# Reading a nanobody interface with an ABM domain protein

The target is a bacterial ABM domain-containing protein: MSKEIFVVETIKAVPGKKDELKRALTKLVPTSRKSPGCLQYNLLEPIDKNDEFLILMCWRKLDDLRNHETSEYVEKFVKEYDQILYDQVKVTEWYQLEI

The starting binder is a 126-residue nanobody: QVQLVESGGGSVQAGGSLRLSCAASGNTLKHYVVGWFRQAPGKEREGVAALRVLRGSTYYADSVKGRFTVSLDNAKNTVYLQMNSLKPEDTALYYCAATTYGFIDDPFDEGRYNYWGQGTQVTVSA

A model of the two together, with the target as the first chain:
Amino acid sequence: MSKEIFVVETIKAVPGKKDELKRALTKLVPTSRKSPGCLQYNLLEPIDKNDEFLILMCWRKLDDLRNHETSEYVEKFVKEYDQILYDQVKVTEWYQLEI
Amino acid sequence: QVQLVESGGGSVQAGGSLRLSCAASGNTLKHYVVGWFRQAPGKEREGVAALRVLRGSTYYADSVKGRFTVSLDNAKNTVYLQMNSLKPEDTALYYCAATTYGFIDDPFDEGRYNYWGQGTQVTVSA
């Protein structure tokens, strides 16, 4: 039985490119939300000064997450914006505990 | 989407050198992180080297640092692993892998790599 996969992704812009990255990520959200198996896709910004954005995701199963990661729309995003991303993109994957 | 094919494996005496190739098709590697992994007989697969292609950032496992070098031939869309001063403990099946995300905290987390080659065997004789 497949378990839902929760994902926490942190994406950082190179200095001076935070607003450009925000606009780029904002455009990615609707397409990601339409991806098969996407149950949640929330783009968050920090309360105070920080150059990072956080994406909280939930995917119906691991294959759906992997299909999103390898999709043409994600690859196009990376091709267009990779030069404004800082070297650190952190992704952690989680199961929700049943309580 | 990218397809990866390793080559350049073989047998060599200790102290020798080999260069492994990871040829990519279907997309340019420019926007990928390419990692080299190896699995010795009876051991878990481990990360060896990684290259964030666009930025030129390189990462090496402590056991190979100073002996192995990862590089790119952009024209051939191929990443190389130059392995010098080889030891019998370097004997393993070597894989290249790629992902569109950069992981600096742990570039050797194989779960983050979406595309994998079939592997090429390296055997180092005492």

The site spans the target's helical residues from Leu62 to Asp82, a loop from Leu85 to Val89, and strand residues including Lys90, Val91 and Glu93. It mixes hydrophobic side chains with many acidic ones. All structures and changes in binding here are computed, and none has been confirmed by measurement.

Numbering is sequential along each chain, not by an antibody scheme. Every mutation is in the binder, and each round is compared with the parent sequence, the best design so far.

## CDR3 and CDR1 across the site

Does the Phe103Asn variant retain, exceed or fall short of the starting design's binding? It is predicted to exceed it. Phe103 only grazes the target's Val89 and Lys90, whereas Asn103 hydrogen-bonds to the Val91 backbone, and neighboring binder residue Ile104 gains a backbone bond with Val89. A small polar side chain may let CDR3 settle against this strand. The variant becomes the parent sequence.

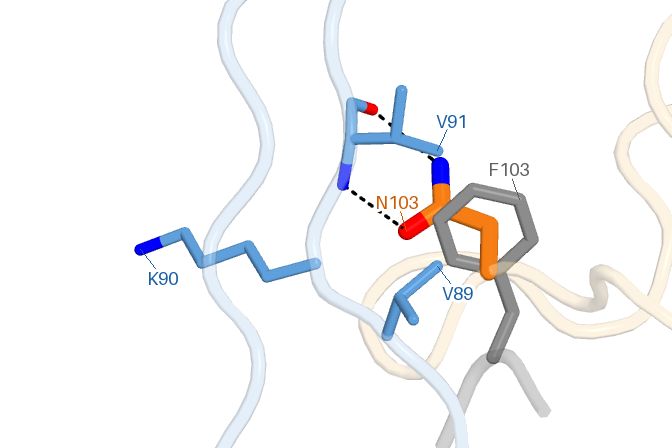
Phe103Asn beside Val89, Lys90 and Val91, with the old side chain gray, the new one orange and target residues blue. The close-ups each come from a single predicted structure, whose polar contacts are dashed; the text counts only contacts that most of the models share.

Would His31Tyr hurt the binder's grip? Yes, predicted binding weakens sharply. His31 rests against the target's Lys79 and hydrogen-bonds to Asp82. The variant cannot be placed reliably on the target, so the cause is unclear, and histidine stays.

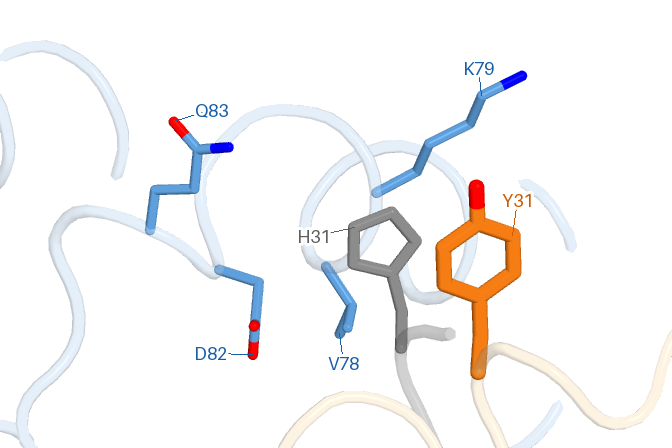
His31Tyr near the target's Val78, Lys79, Asp82 and Gln83.

Does Gly111Asp + Asn114Asp weaken the interaction? Yes, greatly in the prediction, and no dependable pose emerges. In the parent sequence, the Gly111 backbone bonds to the target's Arg66, and Asn114 bonds to Glu69. Two added negative charges plausibly clash with this acidic neighborhood, and neither is kept.

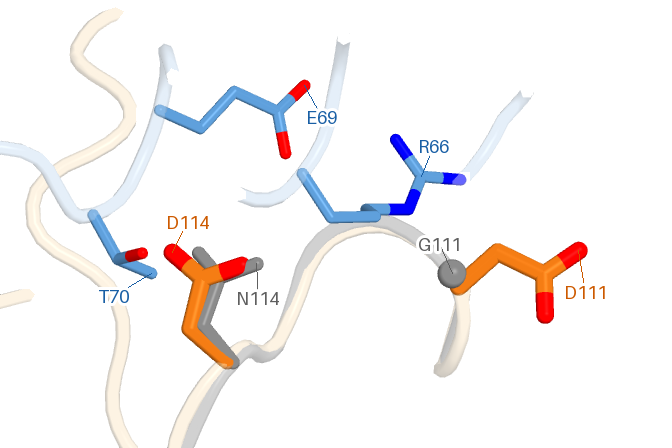
Gly111Asp + Asn114Asp laid onto the earlier pose, by the target's Arg66, Glu69 and Thr70.

Is Gly111Phe at least as good as the parent sequence? Yes, it is predicted to match it. The backbone bond to the target's Arg66 survives, and the ring adds packing against Leu62, Arg66 and Glu93. There seems to be room for bulk but little reward, so the parent sequence stands.

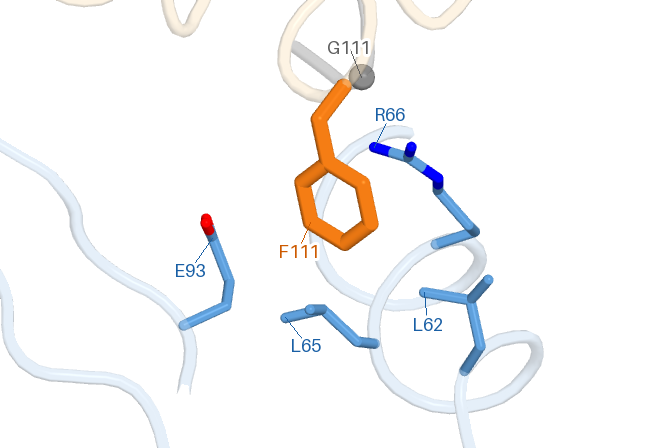
Gly111Phe among the target's Leu62, Leu65, Arg66 and Glu93.

## CDR3 at the hydrophobic patch

Is Tyr101Trp + Gly111Phe predicted to be the better binder? Yes, plainly. Tyr101 hydrogen-bonds to the target's Glu9 and touches Val74, while Trp101 spreads over Ile11, Val74, Phe77, Val78 and Val89. Phe111 packs as before. Since Gly111Phe alone was neutral, the gain probably comes from the larger ring covering hydrophobic surface. Both mutations carry forward.

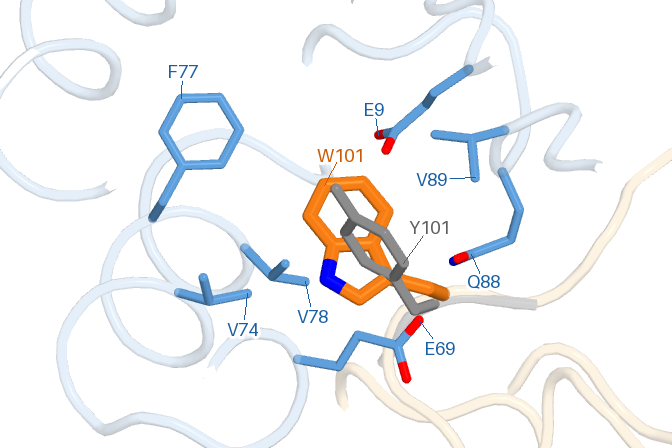
Tyr101Trp with target residues including Glu9, Val74, Phe77, Val78 and Val89.

How does Thr100Leu + Gly102Leu compare with this new parent sequence? Its predicted binding is far stronger. Thr100 touches the target's Val78, and Gly102 offers only a backbone bond to Gln88. Now Leu100 meets Val74 and Glu75, Leu102 covers Val74 and Val78, and binder Lys30 gains a salt bridge to Asp82. Trp101 shifts toward the target's loop. Burying the valines is a likely benefit, though the leucines cannot be credited separately. Both are adopted.

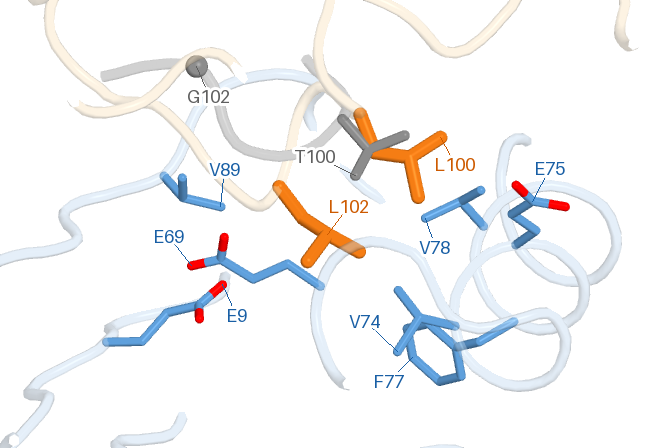
Thr100Leu + Gly102Leu near the target's Val74, Glu75 and Val78, with the old binder laid onto the new pose.

## Contacts around Glu75, Asp82 and the target's loop

Would Leu54Lys loosen the binder's hold? No, binding is expected to hold steady. Like leucine, Lys54 lies against the target's Asp82 and Asp87, and it adds a salt bridge and a hydrogen bond to Asp82. However, binder Lys30 and His31 lose their bonds to that same aspartate, suggesting a mere exchange of partners. Leucine stays.

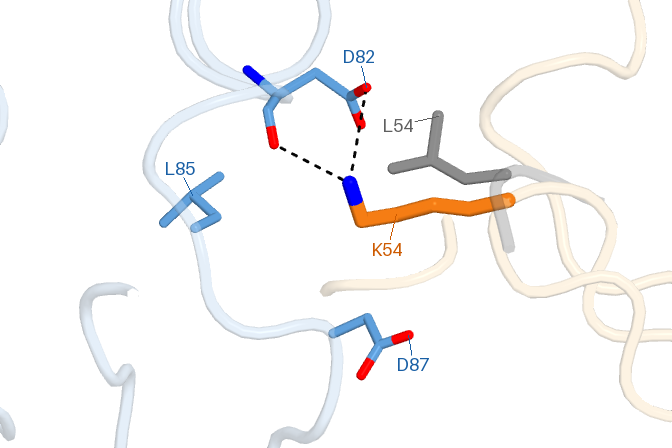
Leu54Lys beside the target's Asp82, Leu85 and Asp87.

Does Tyr32Phe weaken the interaction? Yes, the predicted loss is large. Removing the hydroxyl ends the hydrogen bond to the target's Glu75, and Phe32 makes no lasting contact. That bond also disappears in round one without apparent harm, so it may not be the whole explanation. Tyrosine is retained.

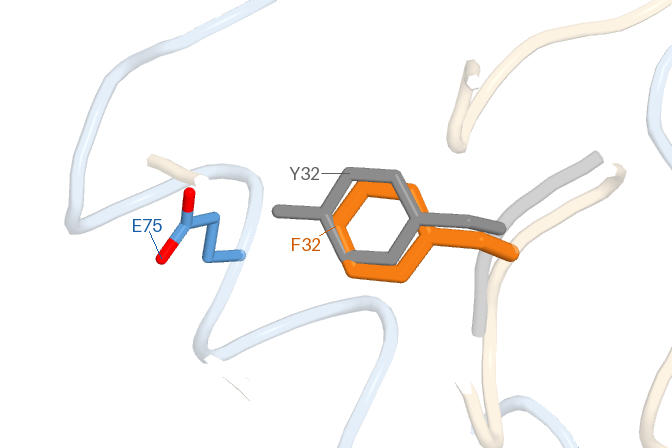
Tyr32Phe next to the target's Glu75.

Does Trp101Asn + Asp105Gln clear the bar set by the parent sequence? No, it is predicted to fall short. Trp101 lies along the target's Leu85, Tyr86, Asp87 and Val89, and Asn101 trades all that for a hydrogen bond to Asp82. Gln105 still touches Val89 and Lys90 but lacks the aspartate's salt bridge to Lys90. Either loss could contribute, and the pair is dropped.

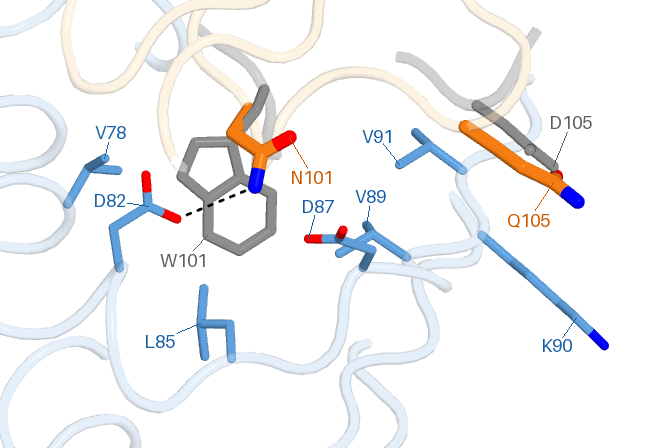
Trp101Asn + Asp105Gln with target residues including Asp82, Leu85, Val89 and Lys90.

Is His31Tyr + Leu54Lys the better binder? No, it is predicted to be comparable and is not adopted. Tyr31 keeps histidine's packing on the target's Val78, Lys79 and Asp82 but loses the hydrogen bond, while Lys54 again pairs with Asp82. Tyrosine was far more costly in round two, so its effect apparently depends on the surrounding sequence.

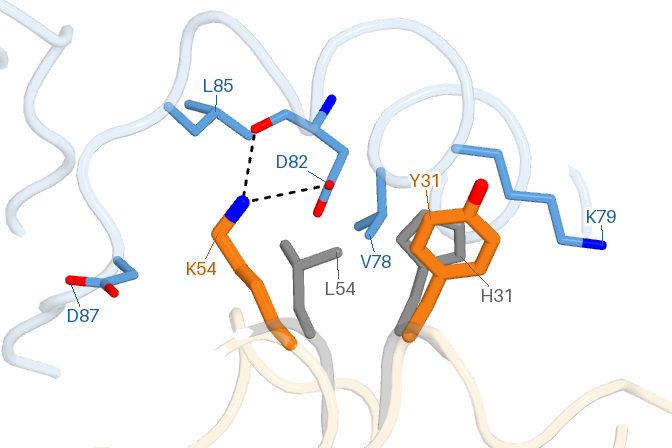
His31Tyr + Leu54Lys near the target's Val78, Lys79, Asp82 and Asp87.

## CDR3 along the helical face

Does Leu100Phe + Tyr115Phe keep, raise or lower binding? The prediction is much lower, so it is set aside. Phe100 touches the target's Glu75 and Val78 instead of Val74 and Glu75, while Phe115 still meets Thr70. Binder Gln1 and Tyr32 lose their bonds to Glu75. The ring at 100 may fit poorly, but the missing hydroxyl at 115 could also matter.

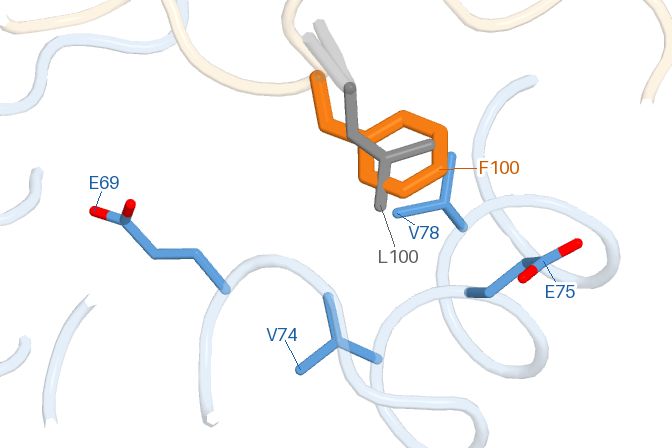
Leu100Phe by the target's Glu69, Val74, Glu75 and Val78.

Would Leu100Ile + Asn114Ser hurt the grip? Yes, modelled binding drops steeply. Ile100 also leaves the target's Val74 for Val78, and the shorter Ser114 loses the hydrogen bond to Glu69. Side-chain shape and reach may both count here. Neither mutation is kept.

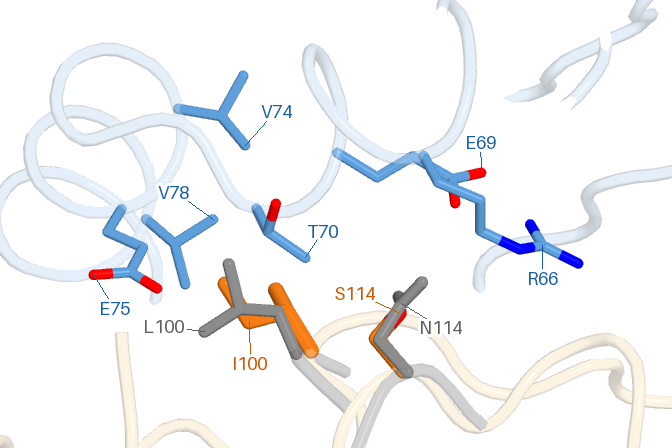
Leu100Ile + Asn114Ser with target residues including Glu69, Thr70, Val74 and Val78.

Does Arg112Lys + Asn114Lys weaken the interaction? Yes, by a wide predicted margin, and it is discarded. Arg112 forms salt bridges with the target's Glu69 and Glu93, but Lys112 holds only Glu93. Lys114 touches Thr70 without bonding to Glu69. With both links to Glu69 gone, positive charge seems a poor substitute for hydrogen-bond geometry.

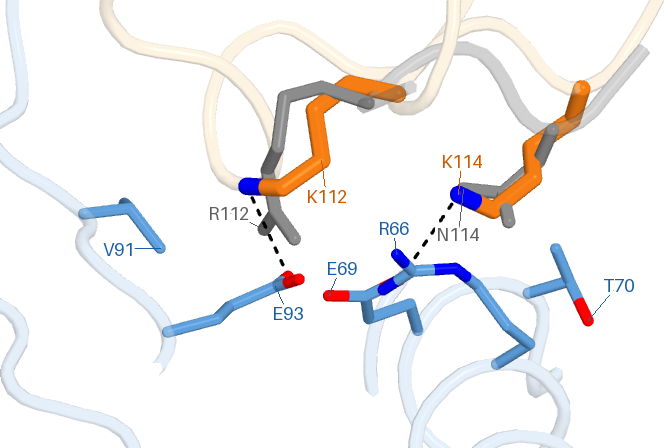
Arg112Lys + Asn114Lys among the target's Arg66, Glu69, Thr70, Val91 and Glu93.

## CDR2, CDR1 and CDR3 across the charged surface

Is Leu54Ile + Asn114Ser as good as the parent sequence? No, it is expected to bind less well and is not retained. Ile54 keeps contact with the target's Asp82 but loses Asp87, and Ser114 again misses Glu69. The recurring loss makes position 114 a suspect, although it is never changed alone.

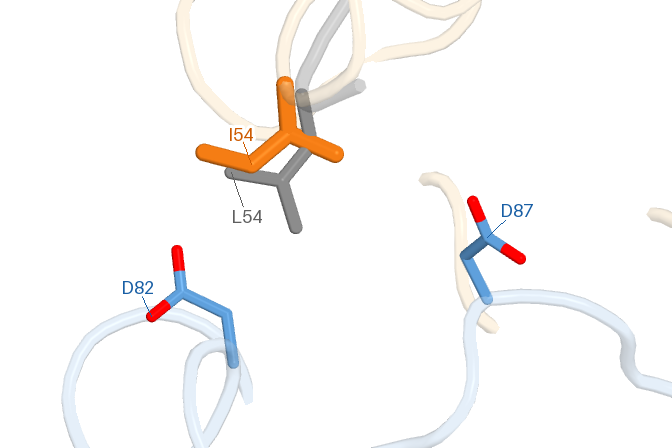
Leu54Ile beside the target's Asp82 and Asp87.

Is Asp105Gly predicted to bind better? No, about equally, so aspartate stays. Glycine gives up the packing on the target's Val89 and Lys90 and the salt bridge to Lys90. That bridge therefore looks dispensable, which points toward Trp101Asn as the costlier change in round nine.

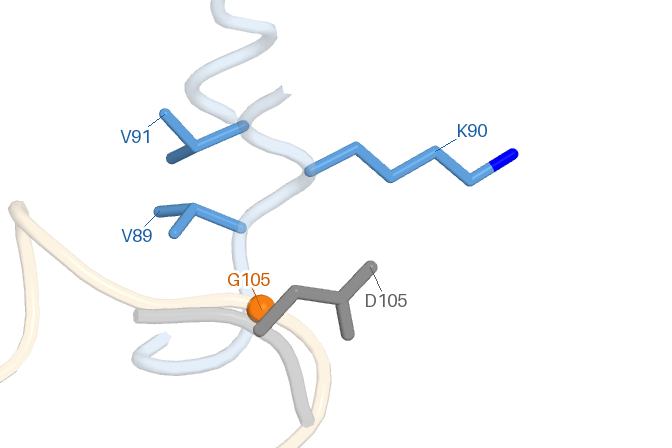
Asp105Gly by the target's Val89, Lys90 and Val91.

Where does Asn27Asp + Phe111Leu stand against the parent sequence? Predicted binding is level, and the parent sequence remains. Asn27 hydrogen-bonds to the target's Glu75 and Lys79. Asp27 forms a salt bridge with Lys79 but sits near the like-charged Glu75, effects that may cancel. Leu111 loses contact with Leu62 while keeping the backbone bond to Arg66.

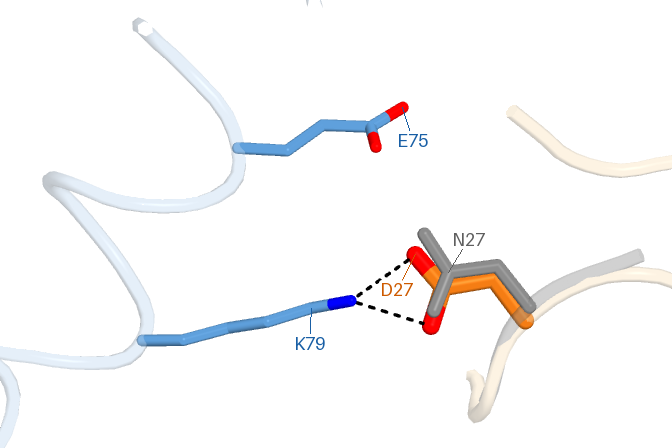
Asn27Asp near the target's Glu75 and Lys79.

Would Trp101Glu + Arg112Asn loosen the hold? Yes, predicted binding weakens, and the pair is dropped. Glu101 only brushes the target's Val89, abandoning tryptophan's broad contact with the loop, and Asn112 loses both salt bridges to Glu69 and Glu93. Either could account for the decline.

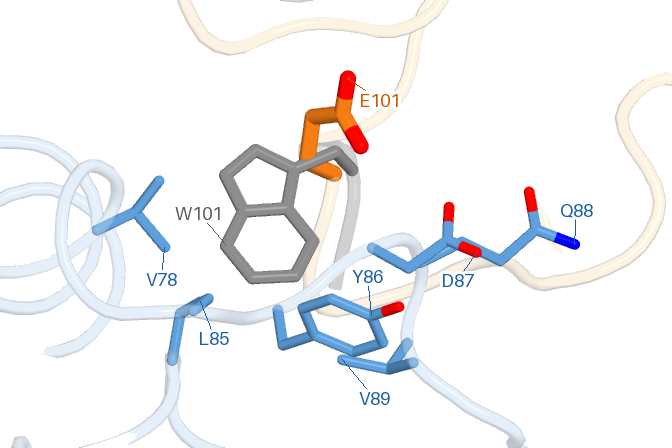
Trp101Glu with target residues including Leu85, Tyr86, Asp87 and Val89.

## What this target wants from a binder

The best design dates from round six and carries Thr100Leu + Tyr101Trp + Gly102Leu + Phe103Asn + Gly111Phe. It has a confidently modelled interface and is predicted to bind far better than the starting design.

Its sequence is: QVQLVESGGGSVQAGGSLRLSCAASGNTLKHYVVGWFRQAPGKEREGVAALRVLRGSTYYADSVKGRFTVSLDNAKNTVYLQMNSLKPEDTALYYCAATLWLNIDDPFDEFRYNYWGQGTQVTVSA

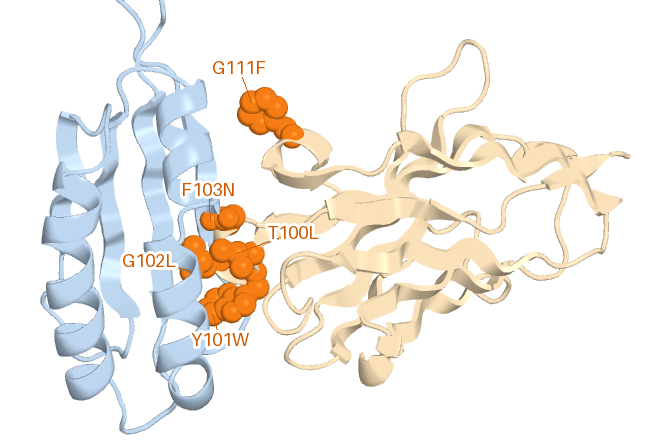
The final complex, with the target pale blue, the binder pale orange and side chains that differ from the start as orange spheres.

The predictions favor a hydrophobic center in CDR3: leucines at binder positions 100 and 102 over the target's Val74 and Val78, and tryptophan at 101 against the Leu85 to Val89 loop. At 103 they prefer asparagine to phenylalanine, although its backbone partner on the target moves from Val91 to Glu69 in the final model.

Around that center, they favor well-placed hydrogen-bond donors facing the target's acids: Tyr32 toward Glu75, Arg112 between Glu69 and Glu93, and Asn114 toward Glu69. The evidence for the last two comes only from paired mutations. Binder positions 27, 54, 105 and 111 appear more tolerant, and position 31 depends on context.

The predictions argue against removing the Tyr32 hydroxyl, placing small polar or acidic residues at 101, reshaping Leu100, and adding negative charge near the target's Glu69. An extra salt bridge at the rim brings no predicted gain in the variants tried.